The target is a plastocyanin/azurin family copper-binding protein from Rhodobacterales: MEPEYLMVQPGDTVKFIAADPGHNAATIAGMIPGDGRKFVGKINEEIEVILTDAGIWGIKCSPHYTMGMVMLIQVGDTPANEADLPDNLPDAARQRMLDILERRDAES

The starting design is a 75-residue minibinder: NYITGLWEADKDSFDEEIKYAYVELKKNDNLYVRLFDKDMKELKAIDGKLVYFSEEIGTLAFEDKDGDHRFLYKQ

This is the structural model for those sequences.
């Protein structure tokens, strides 16, 4: 999923484009800040969501989740850190998110 | 076949109490899906239409009667 780490502000709209067949975008349980609403896109569906709650949103491609097809969205000014990752992530997804954070830090 | 059998329910596309699904593959990619809680108590059964399957990854998606997509992972 690209970008792997996206920074937006509360109230911004994020568009998930279905560039290739066989993908969706969905929230990851345990990675929805505050009172944010989960979403589960259909396969091949382009969706737009408004992220009103500040915090760290974990996003997956549902059919490829166990292979680590995930991304992070920082809503607001607080960066994601390792403590934001719930214990029940699939191994590949957890490792991908740790790699994302490491790459972000290397670029700063 | 690989599709018929027990699958783990995706936490985000099913109600919270649903943890497992037993899938029966029928003709024309139709599925009969029995849904279970964490203790393997059958909660309900639904019909679906297969929309994505990968044996290599161990995942499938089906469309329910309302058009929503539901996701399952092989244990």
């Amino acid at each position: 999923m690209e970008p792997e780490y996206l920074m937006v502000q509360p109230g911004d709209t994020v568009k998930f484009i279905a560039a290739d067949p066989g993908h969706n975008a969905a929230t990851i349980a345990g990675m929805i800040p505050g009172d944010g609403r989960k979403f589960v896109g259909k396969i091949n569906e382009e969706i737009e969501v408004i992220l009103t709650d500040a915090g760290i949103w974990g996003i997956k491609c549902s059919p490829h989740y166990t292979m680590g097809m995930v991304m992070l969205i920082q809503v607001g000014d607080t960066p994601a850190n390792e403590a934001d990752l719930p214990d029940n992530l699939p191994d590949a997804a957890r490792q991908r998110m740790l790699d994302i954070l490491e790459r972000r830090d290397a670029e700063s | 076949n690989y599709i018929t059998g027990l699958w783990e329910a995706d936490k985000d596309s099913f109600d919270e109490e649903i943890k497992y699904a037993y899938v029966e593959l029928k003709k024309n990619d139709n599925l009969y899906v029995r849904l279970f809680d964490k203790d393997m108590k059958e909660l309900k059964a639904i019909d679906g239409k297969l929309v994505y399957f990968s044996e290599e990854i161990g995942t499938l998606a089906f469309e329910d009667k309302d058009g929503d997509h539901r996701f399952l992972y092989k244990q």

The target site spans loops carrying N24, T27 to A29, K38, V40 to I43 and S62 to H64, a strand bearing K60, and helical Y65 to M67. All structures and binding outcomes here are computed, not measured. Each candidate edits the binder and is compared with the reference, the best design so far.

Problem. The edits Y2→H and K11→L fall in binder loops. Y2 has no steady contact, while K11 grazes target A29, K38 and N88. Would adopting this candidate improve predicted binding?

Solution. Yes, an improvement, and it becomes the reference. H2 makes no steady contact and L11 only brushes N88. Removing a positive charge near K38 may help, but the edits cannot be judged separately.

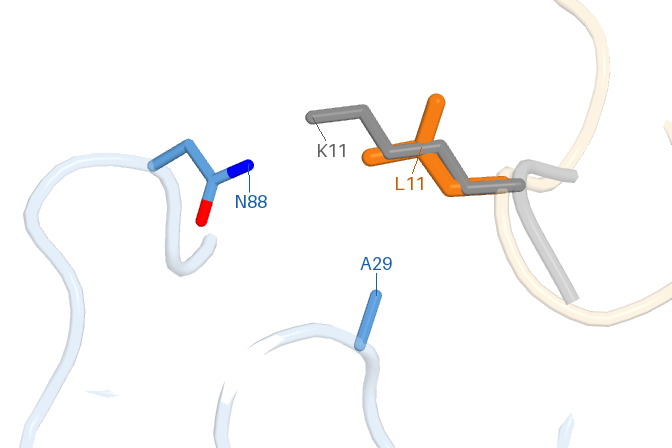
K11→L near target A29 and N88, with the old side chain gray, the new one orange and target residues blue. Dashes in these pictures mark polar contacts in a single prediction; the text goes by what most predictions agree on, which may be fewer bonds.

Problem. Loop residue S13 brushes target V40, and F71, on strand 6, rests against V40, I43, S62 and P63. Summarise the predicted consequence of S13→E with F71→T.

Solution. Reduced binding. E13 meets V40 and hydrogen-bonds to S62, but T71 keeps only S62, and binder D12 loses packing on I28 and K60. Losing the broad aromatic surface may contribute.

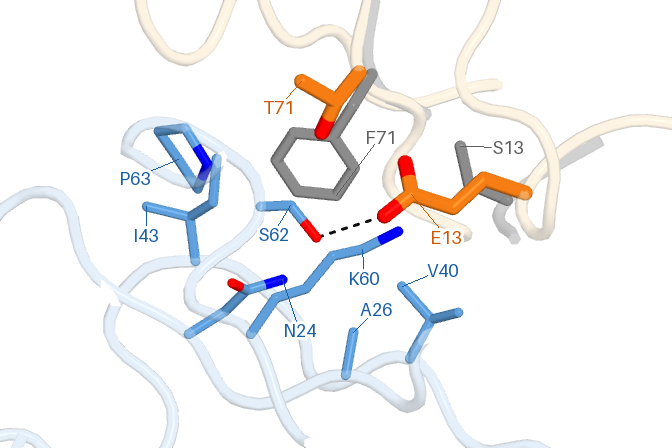
S13→E and F71→T with target V40, I43, S62 and P63.

Problem. T59, on strand 5, lies against target P63 and hydrogen-bonds to its backbone. Does T59→S improve the modelled binder?

Solution. It appears so, and this is the new reference. S59 keeps both interactions, and binder F71 now reaches target N24. Dropping a methyl while keeping the hydroxyl may allow a closer fit.

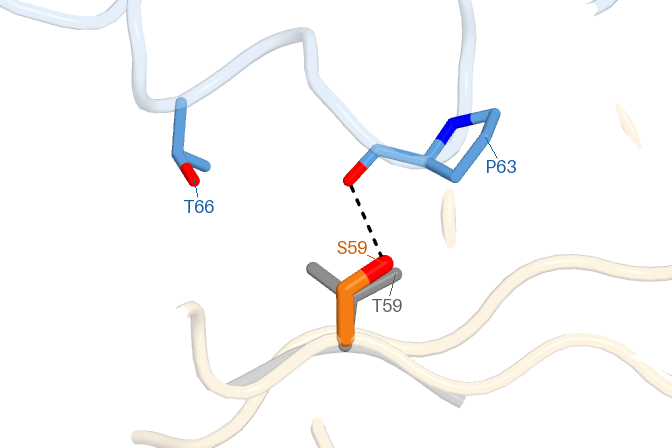
T59→S beside target P63 and T66.

Problem. S13 only skims target V40. Sort S13→M by prediction: stronger binder, weaker binder or no change.

Solution. A much weaker binder. M13 presses on V40, while binder F71 loses N24. Both longer residues tried here appear in poorer candidates, suggesting limited room.

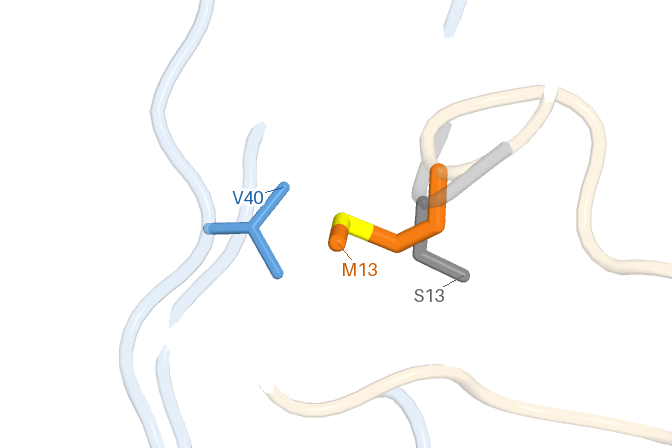
S13→M beside target V40.

Problem. On strand 6, H69 contacts target K42 and I43 and hydrogen-bonds to the I43 backbone, while F71 covers N24, V40, I43, S62 and P63. Does H69→L with F71→Y enhance predicted affinity?

Solution. No, it is greatly diminished, and no reliable bound arrangement emerges. Leucine's side chain cannot hydrogen-bond, and tyrosine adds a hydroxyl to a largely nonpolar patch. Either could be responsible.

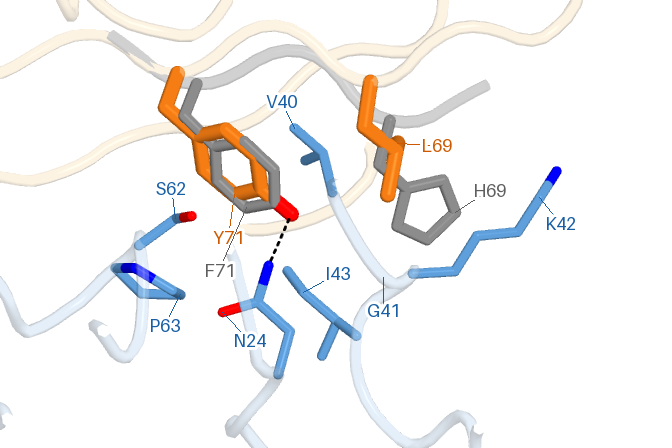
H69→L and F71→Y with target V40, K42, I43 and P63.

Problem. L11 barely reaches target N88. Would L11→Q improve on the reference in the prediction?

Solution. No, it is a lateral change, so leucine stays. Q11 grazes A29, K38 and N88, and binder V51 meets I43. Such light contact probably leaves little preference between these side chains.

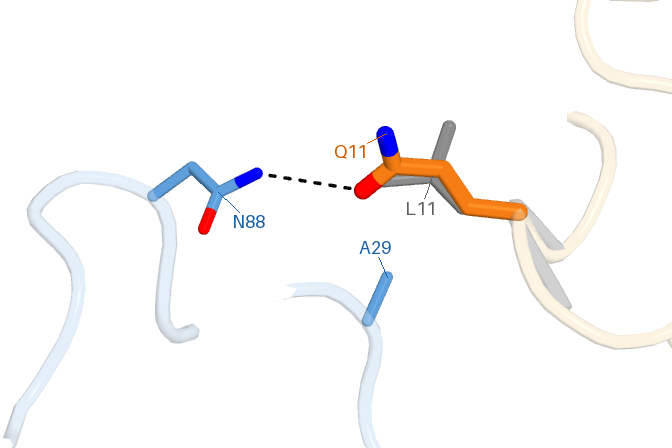
L11→Q near target A29 and N88.

Problem. Loop residue D10 forms a salt bridge with target K60. Summarise the computed effect of D10→K.

Solution. Sharply reduced binding. K10 finds no steady partner. Despite some new contacts elsewhere, binder D12 lets go of A29 and binder Y73 of Y65. Losing the charge pair probably unsettles the loop, perhaps with added repulsion from K60.

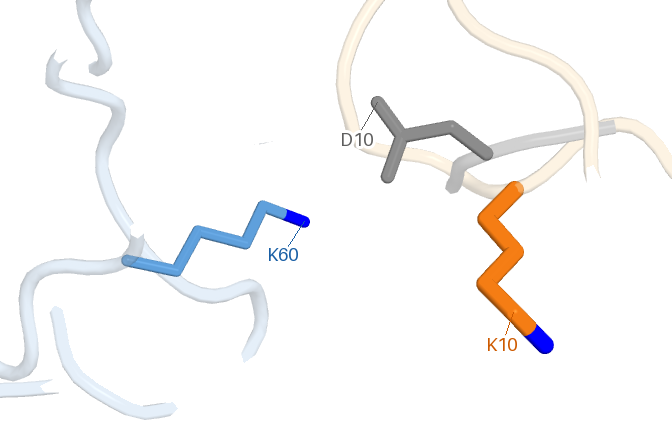
D10→K near target K60.

Problem. Is the modelled binder improved by D10→W, which puts an aromatic ring in place of that partner for target K60?

Solution. It appears not; binding worsens greatly. W10 lies against Y65 and T66, but the same D12 and Y73 contacts disappear. The missing carboxylate, common to both replacements, is the likely cause.

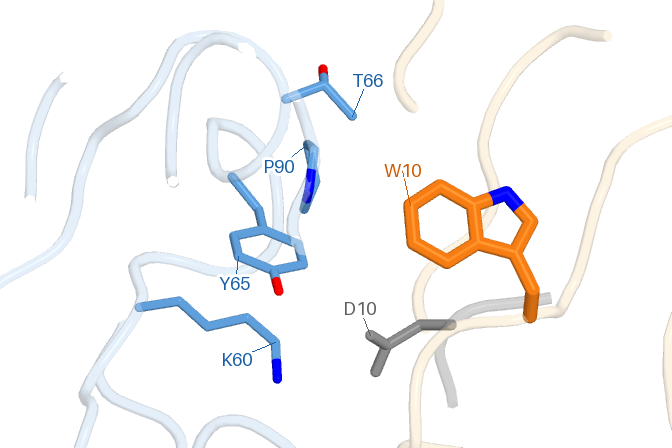
D10→W with target K60, Y65 and T66.

Problem. D10 pairs with target K60, and F71 covers the patch around V40, I43 and P63. Is D10→E with F71→K predicted to be stronger, weaker or unchanged?

Solution. Far weaker, with no dependable placement on the target. Burying lysine's charge is plausibly costly, though glutamate's extra length may also matter.

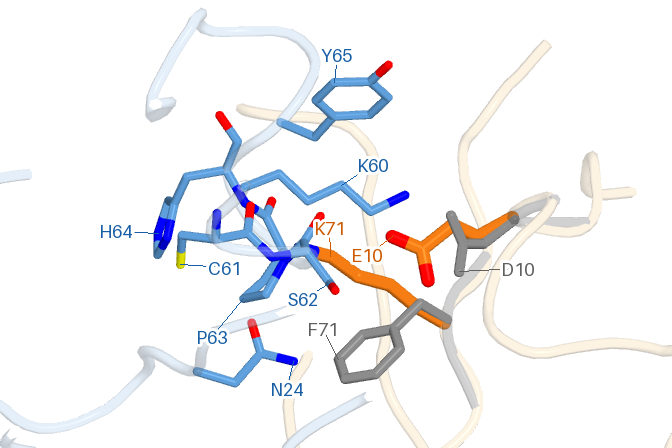
D10→E and F71→K laid onto the earlier design's pose, near target K60, S62 and P63.

Problem. Loop residue D12 contacts target I28 and A29, hydrogen-bonds to the A29 backbone, bonds to K38 through its own backbone, and pairs with K60. Binder N28, also in a loop, has no steady contact. Does D12→E with N28→D enhance predicted affinity?

Solution. Yes, and both edits enter the reference. E12 keeps every interaction and adds target T27, while binder L11 settles against A29. D28 stays uninvolved. A longer reach with the same charge is a plausible explanation, though neither edit is tested alone.

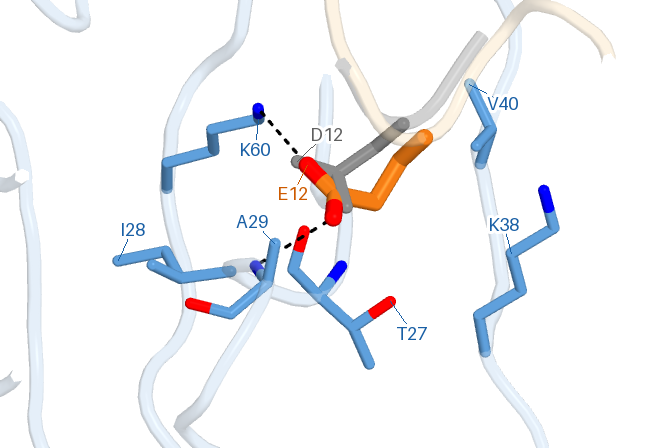
D12→E with target T27, I28, A29, K38 and K60.

Problem. Y73, on strand 6, hydrogen-bonds to the target's S62 backbone and leans on S62, Y65 and T66. Would Y73→T improve the computed binding?

Solution. No, a setback. T73 merely brushes T66, although binder Y52 gains target G22. Threonine is probably too short to replace either the ring's packing or its hydroxyl.

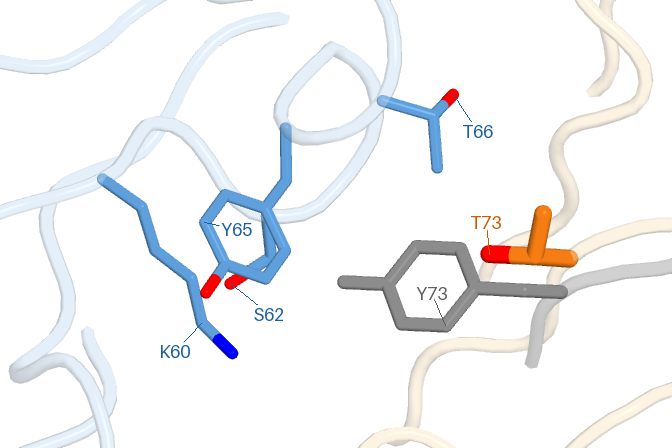
Y73→T with target S62, Y65 and T66.

Problem. Binder G67, on strand 6, hydrogen-bonds through its backbone to target K42. Summarise the predicted consequence of G67→M.

Solution. Essentially unaltered binding, so glycine stays. The methionine keeps that bond and adds no contact, consistent with a role for the main chain alone.

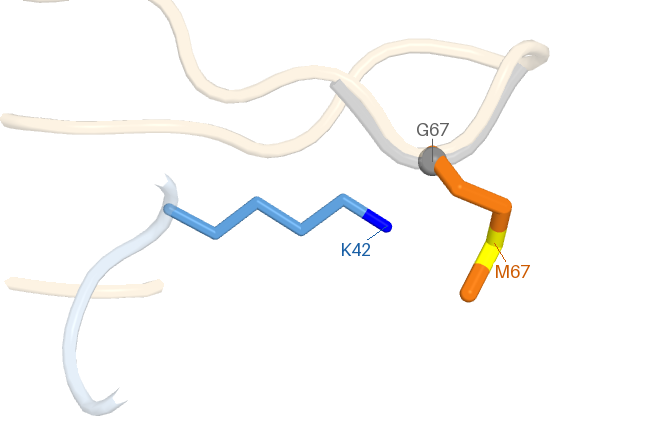
G67→M beside target K42.

Problem. E12 lies along target T27 to A29, hydrogen-bonds with A29 and K38, and pairs with K60. Does E12→L improve the modelled binder?

Solution. It appears not; binding worsens. L12 retains the packing and the K38 backbone bond, and also rests on K38. That apparently cannot replace the lost salt bridge and A29 hydrogen bond.

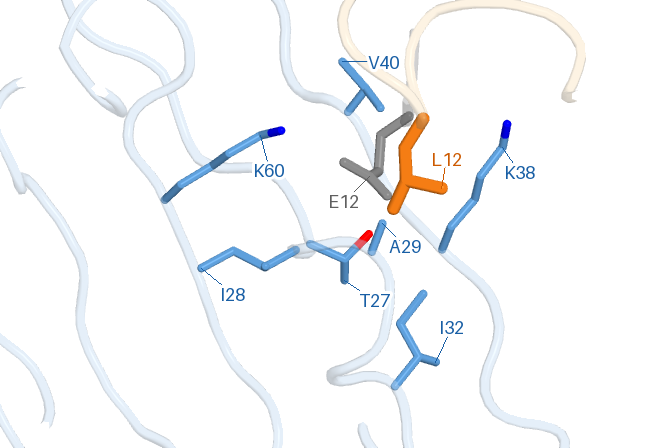
E12→L with target T27, A29, K38 and K60.

Problem. S59 hydrogen-bonds to and touches target P63, while H69 does likewise at I43 and also meets K42. Classify S59→W with H69→I as predicted stronger, weaker or unchanged.

Solution. Much weaker, without a trustworthy complex. Tryptophan may crowd P63, and isoleucine lacks histidine's hydrogen-bonding groups, but their effects are confounded.

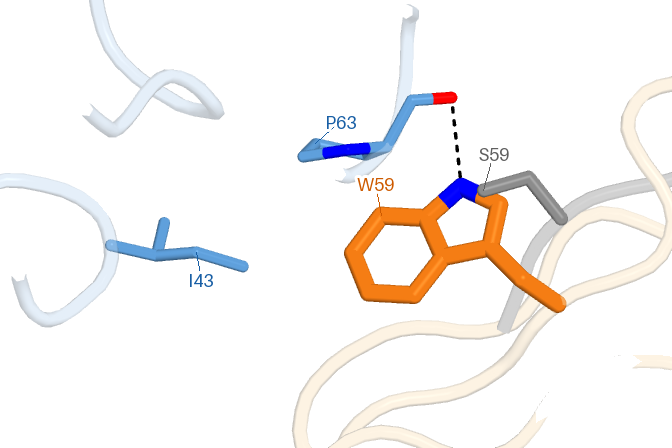
S59→W near target I43 and P63.

Problem. V51, on strand 4, sits against target I43. Does V51→I enhance predicted affinity?

Solution. No, it is comparable, and valine stays. I51 only skims I43, binder Y52 loses I43, and F71 loses N24. These contacts seem dispensable here.

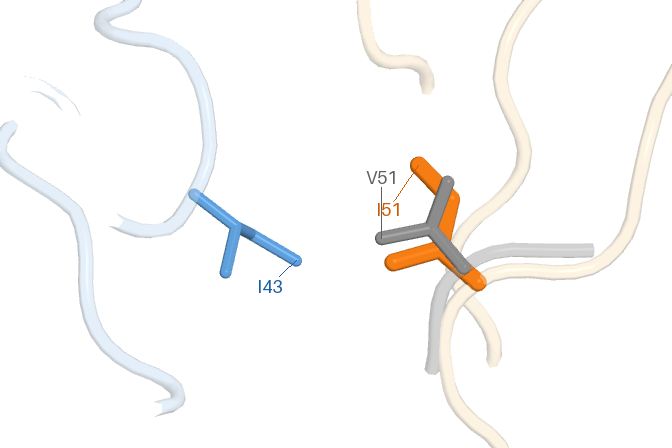
V51→I beside target I43.

Problem. L11 rests on target A29, and E12 engages T27 to A29, K38 and K60. Would L11→Y with E12→N be a predicted improvement?

Solution. No, a large setback. Y11 still meets A29. N12 hydrogen-bonds to T27, keeps the K38 bond and touches V40, but loses I28, A29 and K60. The missing charge is a likely contributor, though tyrosine may share responsibility.

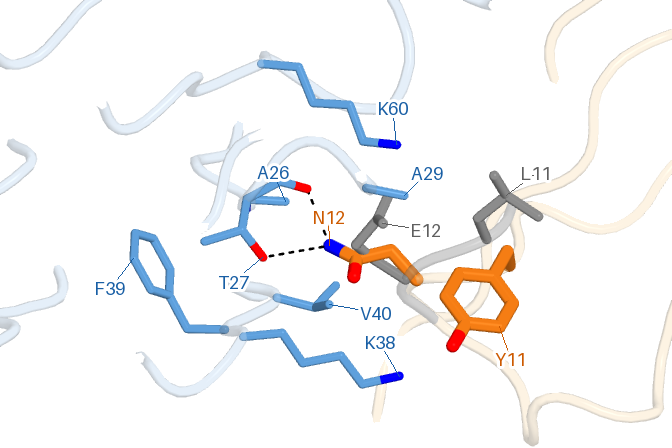
L11→Y and E12→N with target T27, A29, K38 and K60.

Problem. Loop residue I57 nestles against target M67. Summarise the computed effect of I57→T.

Solution. Reduced binding. T57 still touches M67, so the contacts alone do not explain it. A smaller, more polar side chain presumably suits methionine less well.

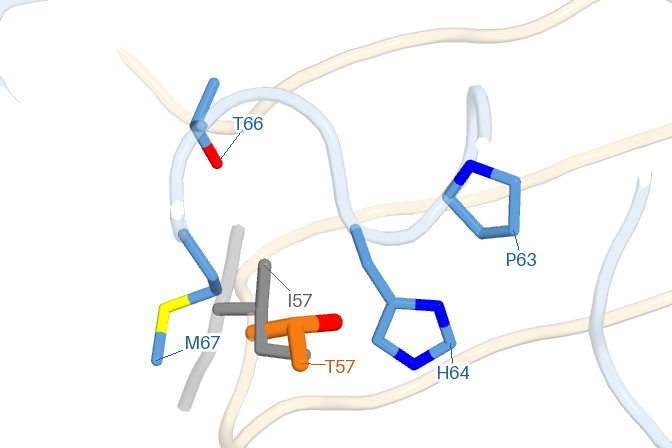
I57→T near target P63 and M67.

Problem. E12 pairs with target K60 beside T27 to A29, while A61, on strand 5, grazes I43. Does E12→K with A61→F improve the modelled binder?

Solution. It appears not; binding worsens greatly, and no convincing complex forms. Lysine may repel K60 and phenylalanine may crowd I43, but neither is isolated.

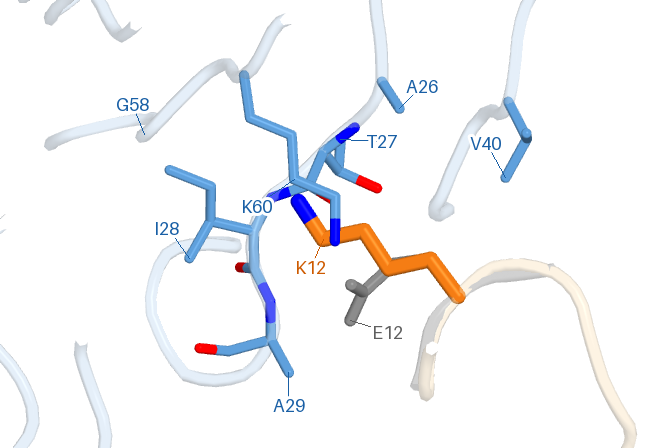
E12→K laid onto the earlier design's pose, near target T27, A29 and K60.

The best design carries Y2→H, K11→L, D12→E, N28→D and T59→S. It is predicted to bind far better than the start, with a confidently modelled interface: NHITGLWEADLESFDEEIKYAYVELKKDDNLYVRLFDKDMKELKAIDGKLVYFSEEIGSLAFEDKDGDHRFLYKQ

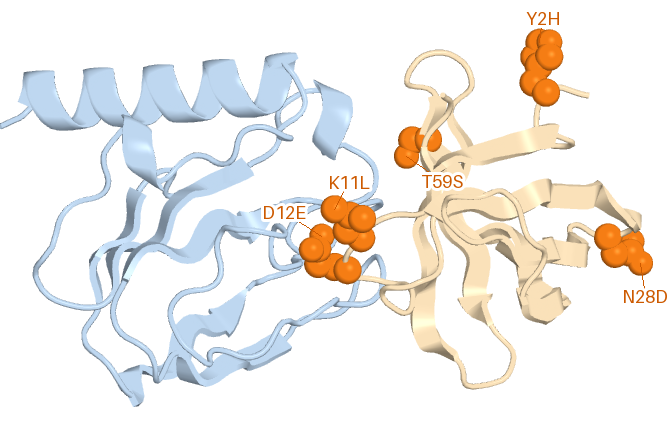
The final complex, with the target pale blue, the binder pale orange and side chains that differ from the start as orange spheres.

The predictions favor acidic residues at binder positions 10 and 12, both facing target K60. Aspartate suits 10, and glutamate at 12 also reaches along T27 to A29. They favor small serines at 13, beside V40, and at 59, beside P63. Hydrophobic I57 suits target M67, and Y73 supplies a ring and hydroxyl for S62, Y65 and T66. F71 over V40, I43 and P63, and H69 at K42 and I43, look worth keeping, although they change only alongside other edits. Binder Y52 hydrogen-bonds to H64 but is untested.

Binder positions 11, 51 and 67 tolerate the single edits tried against their references. What the predictions discourage is removing either acid, lengthening residue 13, or replacing I57 or Y73 with a small polar side chain.